A minibinder for a GSU2403 family nucleotidyltransferase fold protein

The target was a GSU2403 family nucleotidyltransferase fold protein from Actinomycetes, possibly a single domain of it.

Target sequence: MISPEYVQARAVLLDALEGLGAHRDAVVLVGAQAVYLHAGTADFATAPTTTDADLALIPEMLADEPAVVDAMRKAGFVPGTQPGRWLGSGEIAVDLMAPEALCGGSSKHRSARLQPPHGDTMTARRTLGLEAAVVDNELRVISALDSTDSRSFDIKVAGPGALLVSKVIKVAERREAPHRLKP

Starting binder: DDDDVRRRLKRKLYALLVMAISKAAEALEDDPDESDERFIEAARKFVSSGKPDFESLAALWQHLEENEDVASVASDALPEGREEFVEAYRKARR

Predicted starting complex, target first:
């Protein structure tokens, strides 16, 4: 059974993808929604709790116009309190992230420094561990989960290796903890 | 060319993951509970295939989410390997 929250989260992701237009060639879907597309048996019954959508940006593939921030605002998103966090319908977030190896930035700030016209500091967040998604991805169709919503898009979806690397790093960052398993 | 580069980088990525997942599973082999046994079985399938198995992906993903200690062991095995991958990626893009 698909939770109403997840149906809405997918709809908000589709709003962002629609608004991104030509920038869609530069995004890779990562995170839990990407896993669900690959691994049918782990789909809706086992991960009802995630509502955020996660997109890794490949900066060199971004279109020259419009600026990503302008595209997101035109699509009805407002910036959250952190770089790259874009709040859509229902205050559901779409996170735009740039792999650390592919963008600039300051150790003082989480914002990714991207080439013009994408220099607005709210555009995307620098994120550790996403570099593999640039090479380990495949085109997949992502569709609405609401039967009244007919939208679908072909986008890059991170492969298993990229997903596991990003997951391992994300969970480890959350803990900031040493091993509790026997050495 | 770009396709050859992508294939080499993907192989390196999966080799690093095989090592990290193997170390996490090895750390659990002493007196595993039922959840640990499911991870170990998924890890064995992932390691033995020599290529990605989406069923194994789902099992590993779920266990890593539910078992933060296991994720930490895997993460500790990745730091140097991740840097090697990033360096290889940067060289391929120059």
């Amino acid at each position: 059974m698909i939770s109403p929250e997840y149906v809405q989260a997918r709809a908000v992701l589709l709003d962002a993808l629609e608004g991104l237009g030509a920038h869609r060639d530069a995004v890779v879907l990562v995170g839990a929604q990407a896993v669900y597309l690959h691994a049918g048996t782990a789909d809706f019954a086992t991960a009802p709790t995630t509502t955020d959508a996660d997109l890794a940006l490949i900066p060199e593939m971004l279109a020259d116009e419009p600026a990503v921030v302008d595209a997101m605002r035109k699509a009805g998103f407002v910036p959250g309190t952190q770089p790259g966090r874009w709040l859509g319908s229902g205050e559901i977030a779409v996170d735009l992230m740039a792999p650390e190896a592919l963008c600039g930035g300051s150790s003082k700030h989480r914002s990714a420094r991207l080439q013009p016209p994408h220099g607005d500091t709210m555009t995307a967040r620098r994120t550790l561990g996403l570099e593999a998604a640039v090479v380990d991805n495949e085109l997949r169709v992502i569709s609405a989960l609401d039967s009244t919503d007919s939208r679908s898009f072909d986008i890059k979806v991170a492969g298993p290796g990229a997903l596991l690397v990003s997951k391992v790093i994300k969970v480890a960052e959350r803990r900031e903890a040493p091993h509790r398993l026997k050495p | 060319d770009d396709d050859d580069v992508r294939r080499r980088l993907k192989r390196k990525l999966y080799a690093l993951l095989v090592m990290a997942i193997s170390k996490a599973a090895e750390a659990l082999e002493d007196d595993p509970d039922e959840s640990d046994e499911r991870f170990i079985e998924a890890a064995r399938k992932f390691v033995s295939s020599g290529k990605p198995d989406f069923e194994s992906l789902a099992a590993l993903w779920q266990h890593l989410e539910e078992n933060e200690d296991v994720a930490s062991v895997a993460s500790d095995a990745l730091p140097e390997g991740r840097e090697e991958f990033v360096e290889a990626y940067r060289k391929a893009r120059r």

All structures and binding outcomes here were computer predictions, and none was measured.

In the first step, changing binder leucine 13 to asparagine, proline 52 to glutamate and leucine 57 to tyrosine was predicted to be highly detrimental to binding, so the starting design remained the current lead. Leu13, in the first helix, had rested against target Ala132, Asp136, Gly161 and Val165. The loop residue Pro52 and third-helix Leu57 had shared target Pro160, with Leu57 also reaching target His38 and Leu164. The variant could not be placed reliably. Polar groups probably suited these largely nonpolar contacts poorly, though no single change could be blamed.

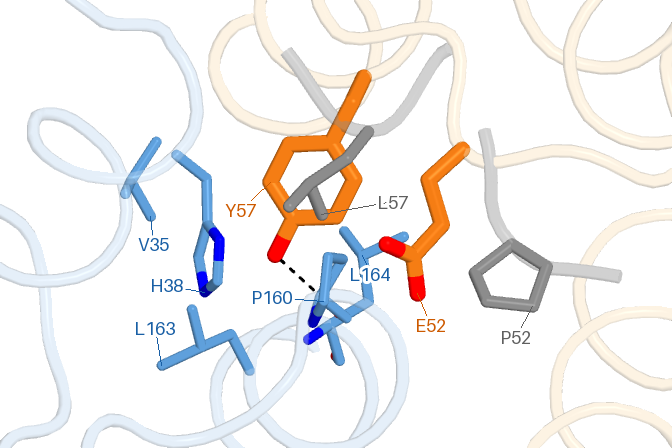
Leucine 57 to tyrosine and proline 52 to glutamate near target His38, Pro160 and Leu164, with old side chains gray, new ones orange and target residues blue. Only one of the repeated predictions is pictured each time, with dashes for its possible hydrogen bonds; the discussion ignores those that don't recur across predictions.

Setting alanine 74 to proline against the current lead gave the lead a large predicted advantage. Ala74, in the fourth helix, had touched target Val168, and the variant had no dependable pose. Proline lacks a backbone amide hydrogen and may have distorted the helix.

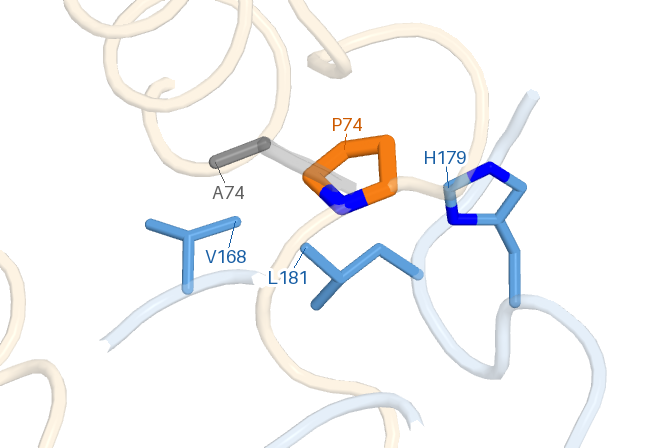
Alanine 74 to proline, overlaid on the earlier pose, with target Val168, His179 and Leu181.

Relative to the current lead, leucine 78 to glutamate was expected to bind worse. Leu78, farther along that helix, had also leaned on target Val168. The variant's placement was uncertain, but a carboxylate would be costly to bury against valine.

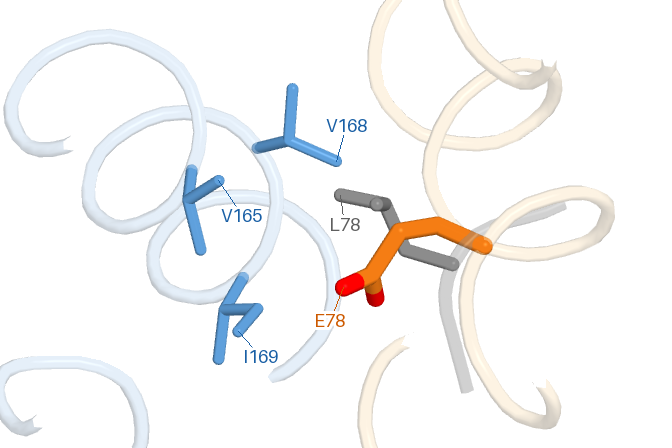
Leucine 78 to glutamate, with target Val165, Val168 and Ile169.

With leucine 78 changed to proline instead, predicted binding fell sharply, again without a trustworthy pose. Both replacements removed leucine's fit against target Val168, and proline probably strained the helix as well.

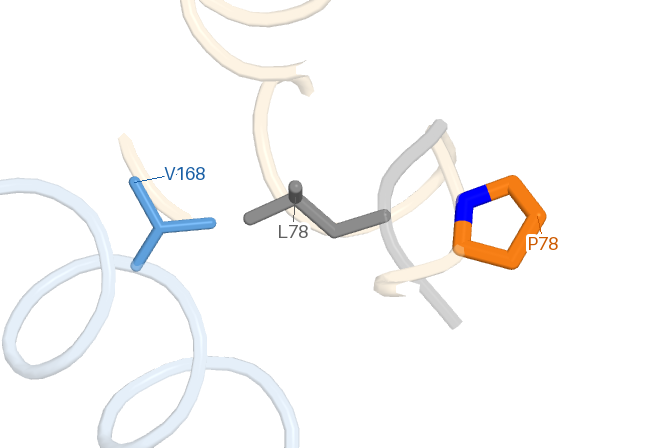
Leucine 78 to proline, with target Val168.

Changing phenylalanine 85 to isoleucine appeared neutral for predicted binding and was not kept. The fourth-helix ring had lain against target Glu131 and Ala132, whereas isoleucine made no lasting contact, suggesting that this packing contributed little.

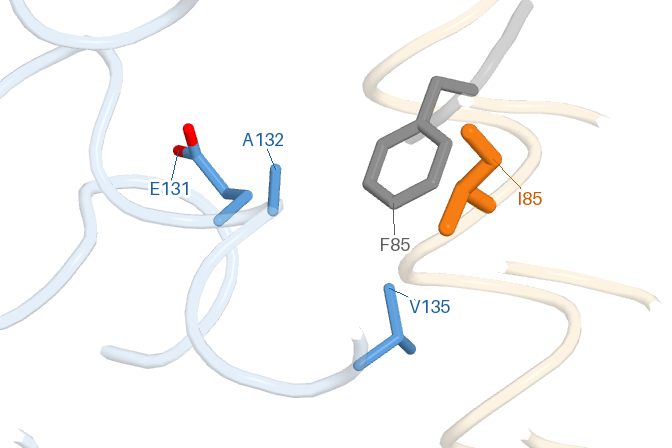
Phenylalanine 85 to isoleucine, with target Glu131, Ala132 and Val135.

Comparing alanine 71 to isoleucine with the current lead, the prediction heavily favored the lead. Ala71, early in the fourth helix, had sat against target Val171. No reliable pose emerged, perhaps because the space accommodated a methyl group but not a branched chain.

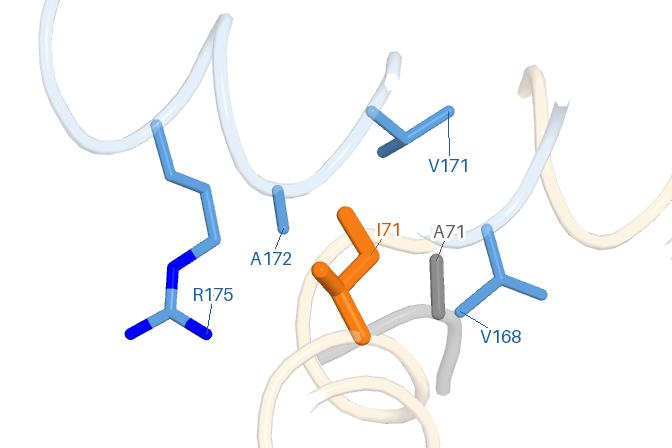
Alanine 71 to isoleucine, with target Val168, Val171, Ala172 and Arg175.

A variant changing lysine 10 to asparagine, tyrosine 14 to threonine and tryptophan 61 to glutamine was expected to bind far worse than the current lead. In the first helix, Lys10 had touched target Asp136, while Tyr14 had hydrogen-bonded to that aspartate and the backbone of target Gly161. Trp61, in the third helix, had spread across target Gly31, Ala32, Val35, Leu163 and Lys167. The variant's position was unresolved. The shorter replacements probably could not span these contacts, although their separate effects were unknown.

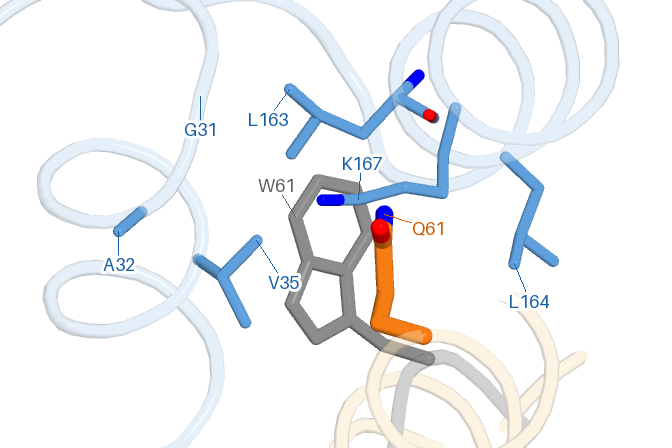
Tryptophan 61 to glutamine, with target Gly31, Ala32, Val35, Leu163 and Lys167.

With serine 72 changed to valine, predicted binding rose, and the variant became the current lead. The fourth-helix serine had only grazed target Arg175, whereas valine settled against both it and target Ala172. The added nonpolar contact apparently outweighed a new, potentially repulsive approach of binder Asp76 to target Glu176.

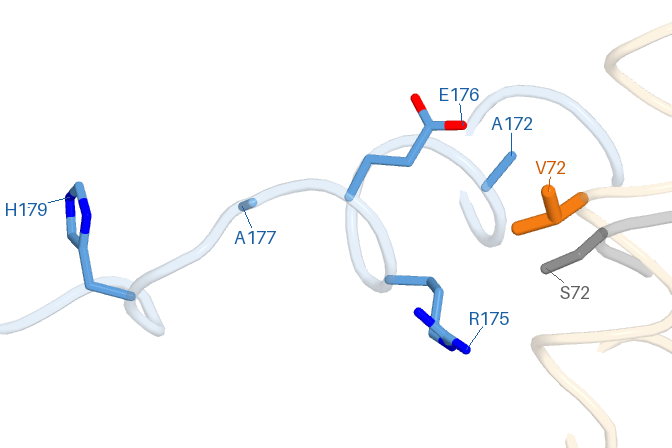
Serine 72 to valine, with target Ala172, Arg175 and Glu176.

Changing glutamate 68 to proline, tyrosine 89 to leucine and arginine 93 to lysine, all in the fourth helix, was predicted to benefit binding, and all were carried forward. Pro68 preserved contact with target Val171 and Arg175 but gave up a salt bridge to target Arg174. Leu89 kept target Val134 and exchanged target Leu102 and Val135 for Glu131. Lys93 maintained the salt bridge to target Glu60 and also rested against it. Elsewhere, binder Tyr14 regained its hydrogen bond to target Asp136, while binder Glu65 lost one to the backbone of target Arg174. Proline is often comfortable at a helix's beginning, but these mixed contacts did not identify the source of the gain.

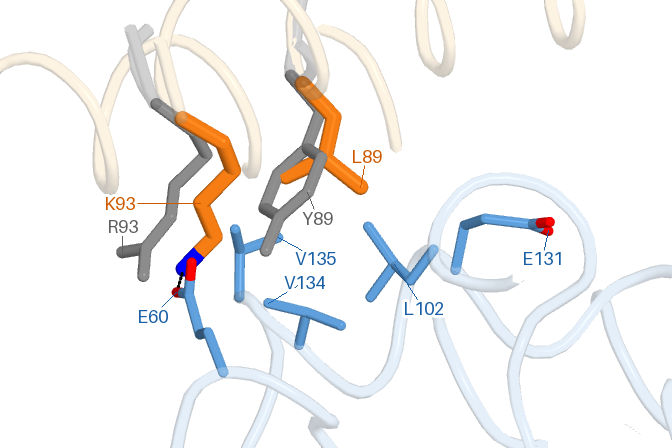
Tyrosine 89 to leucine and arginine 93 to lysine, with target Glu60, Leu102, Glu131, Val134 and Val135.

Alanine 58 to lysine, set against the current lead, produced a predicted tie and was left behind. This third-helix position traded packing on target Phe44 for a salt bridge to target Asp43. Small gains appeared elsewhere, including a hydrogen bond from binder Arg6 to target Asn137. The cost of shedding water from the charges may have offset the benefit.

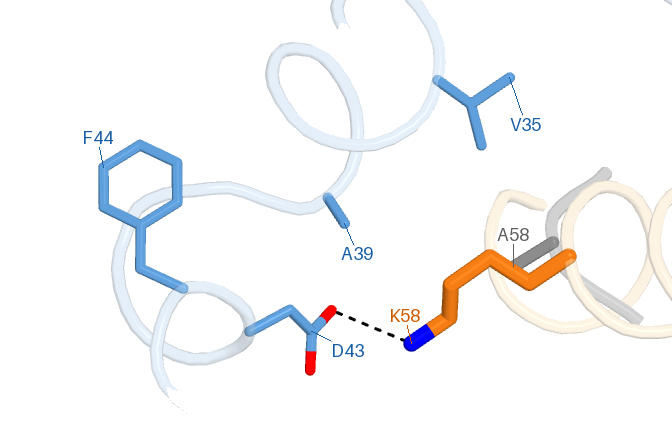
Alanine 58 to lysine, with target Asp43 and Phe44.

Relative to the current lead, changing tyrosine 14 to valine, phenylalanine 46 to glutamate and arginine 82 to leucine was expected to weaken binding greatly. Val14 lost the hydrogen bonds to target Asp136 and Gly161. Position 46, in the second helix, moved from target Leu164 to Pro160. Position 82, in the fourth, gave up target Leu128 and a salt bridge to target Glu131, touching target Val165 instead. Binder Pro68 and Leu89 also lost packing. Removing the tyrosine was a plausible cause, but was not isolated.

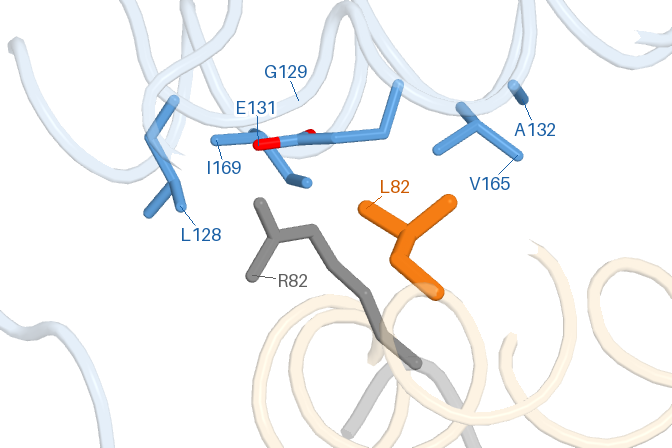
Arginine 82 to leucine, with target Leu128, Glu131 and Val165.

With arginine 82 changed to tyrosine alone, predicted binding stayed level, and the current lead stood. The ring met target Gly129, Val165 and Ile169, and a hydrogen bond replaced the salt bridge to target Glu131, while binder Lys93 lost packing against target Glu60. The exchanges seemingly balanced.

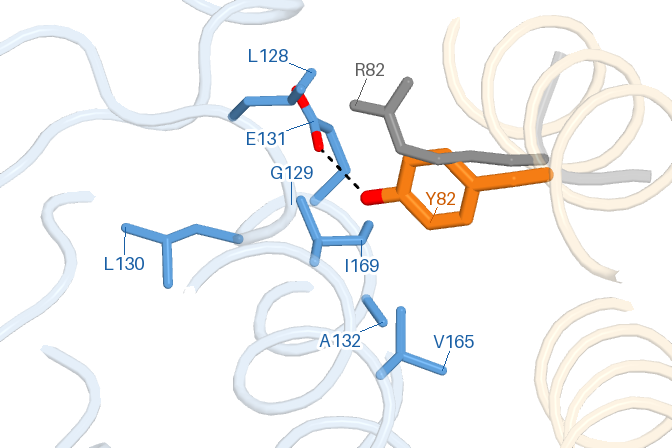
Arginine 82 to tyrosine, with target Gly129, Glu131, Val165 and Ile169.

Changing leucine 13 to phenylalanine, phenylalanine 54 to tyrosine and glutamate 65 to tyrosine was predicted to be severely detrimental to binding. Phe13 added contacts with target Ala162 and Val165. In the third helix, Tyr54 stayed against target His38 and Pro160 and hydrogen-bonded to target Glu138. However, Tyr65 forfeited salt bridges to target Lys167 and Arg174, and binder Leu64 slipped off that lysine. Lost charge pairing or crowding could have outweighed the additions.

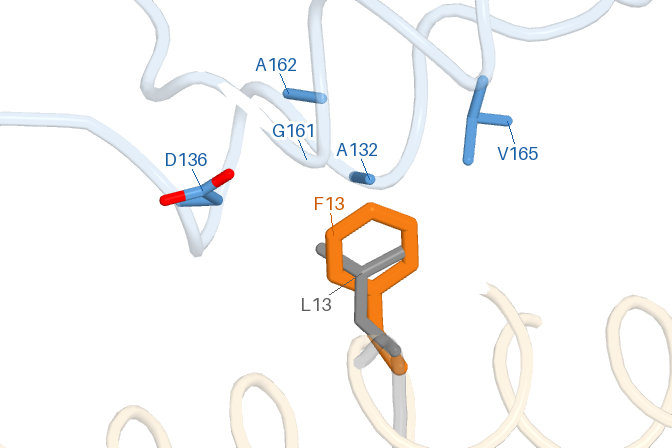
Leucine 13 to phenylalanine, with target Ala132, Asp136, Gly161, Ala162 and Val165.

When leucine 13 to phenylalanine was combined with leucine 64 to phenylalanine and aspartate 69 to tyrosine, the predicted advantage went to the current lead. Phe13 again reached target Ala162 and Val165 but left target Asp136. Third-helix Phe64 kept target Val168 while shifting from target Lys167 to Leu164. Fourth-helix Tyr69 lost the salt bridge to target Arg175 and found no steady partner. Added bulk and a lost charge pair again coincided, so neither could be singled out.

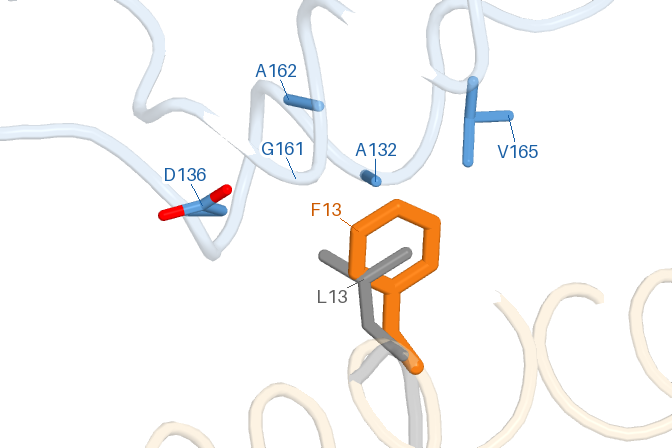
Leucine 13 to phenylalanine in this combination, with target Ala132, Asp136, Gly161, Ala162 and Val165.

Relative to the current lead, phenylalanine 54 to alanine was expected to bind better, and it was adopted. The ring had touched target His38 and Pro160, whereas alanine touched only target Ala39, and binder Ala58 left target Phe44. The reduced contact did not explain the gain, though a smaller residue may have let the third helix sit more easily.

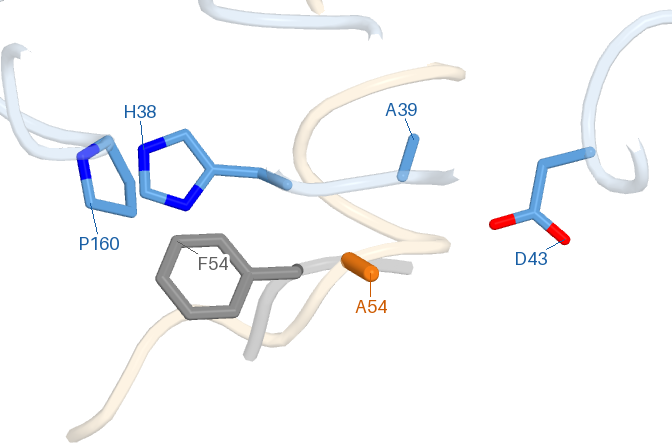
Phenylalanine 54 to alanine, with target His38, Ala39 and Pro160.

With arginine 82 changed to methionine, predicted binding held steady, and arginine was retained. Methionine touched target Val165 in place of Leu128, Ile169 and the Glu131 salt bridge. Binder Leu89 gained target Val134, while binder Leu78 lost target Ile169. As with tyrosine, the salt bridge appeared dispensable.

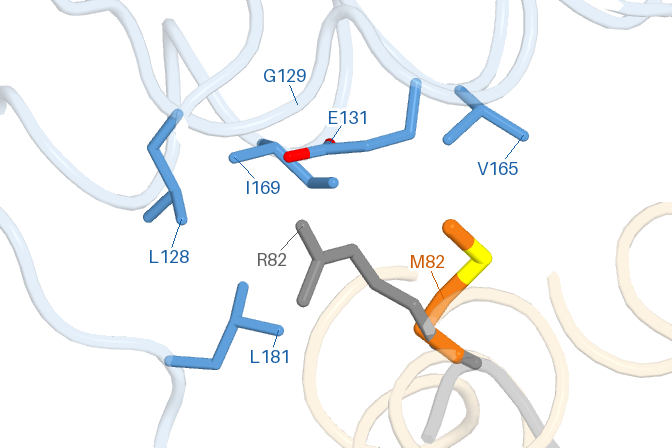
Arginine 82 to methionine, with target Leu128, Glu131, Val165 and Ile169.

Changing leucine 13 to methionine, phenylalanine 46 to tryptophan and leucine 89 to tyrosine was predicted to be detrimental to binding and was not kept. Met13 preserved leucine's contacts, Trp46 reached target Leu164, which phenylalanine no longer steadily touched, and Tyr89 returned from target Glu131 to Leu102, Val134 and Val135. Binder Arg82 lost its salt bridge, but that had been tolerated before, so the contacts left the decline unexplained.

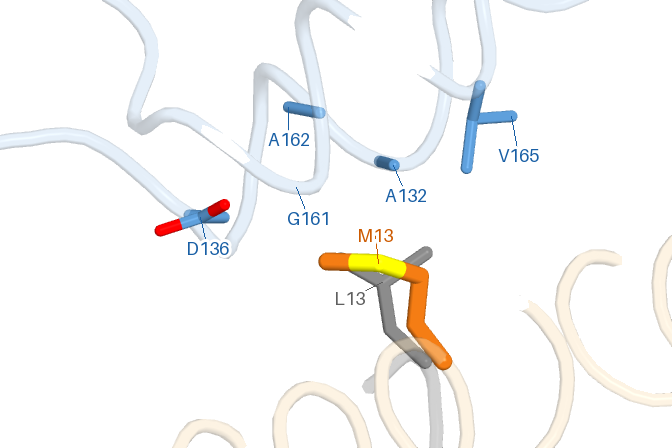
Leucine 13 to methionine, with target Ala132, Asp136, Gly161 and Val165.

The best design therefore carried Ala54, Pro68, Val72, Leu89 and Lys93. It had a confidently modelled interface and was predicted to bind far better than the starting design.

Final binder: DDDDVRRRLKRKLYALLVMAISKAAEALEDDPDESDERFIEAARKFVSSGKPDAESLAALWQHLEENPDVAVVASDALPEGREEFVEALRKAKR

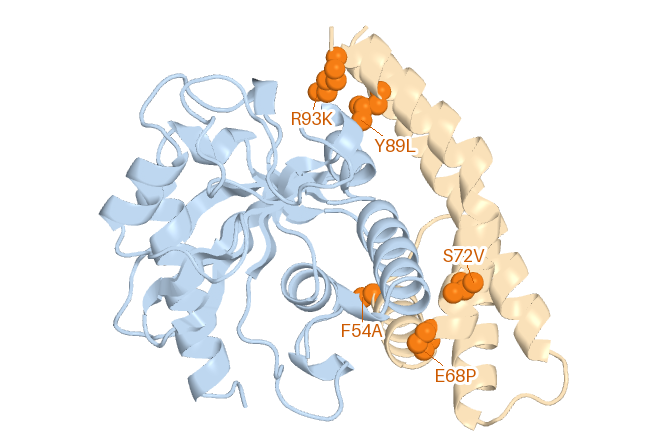
The final complex, with the target pale blue, the binder pale orange and side chains that differ from the start as orange spheres.

Overall, the predictions favored closely fitted nonpolar side chains along the target helix running from Pro160 to Arg175. Binder Leu13, Leu17, Leu57, Leu64 and Leu78 covered this surface, with Trp61 extending to target Gly31, Ala32 and Val35. Around it, binder Tyr14 hydrogen-bonded to target Asp136 and Gly161, and the acidic Glu65 and Asp69 paired with target Lys167, Arg174 and Arg175. Most of these were changed only in groups, and Leu17 not at all, so their individual importance remained inferred.

Single changes favored alanine at binder positions 54, 71 and 74, valine at 72 and leucine at 78, while 58, 82 and 85 tolerated the alternatives tried. The predictions argued against proline inside the fourth helix, charge at 78, and bulk at 71 or added merely to increase contact.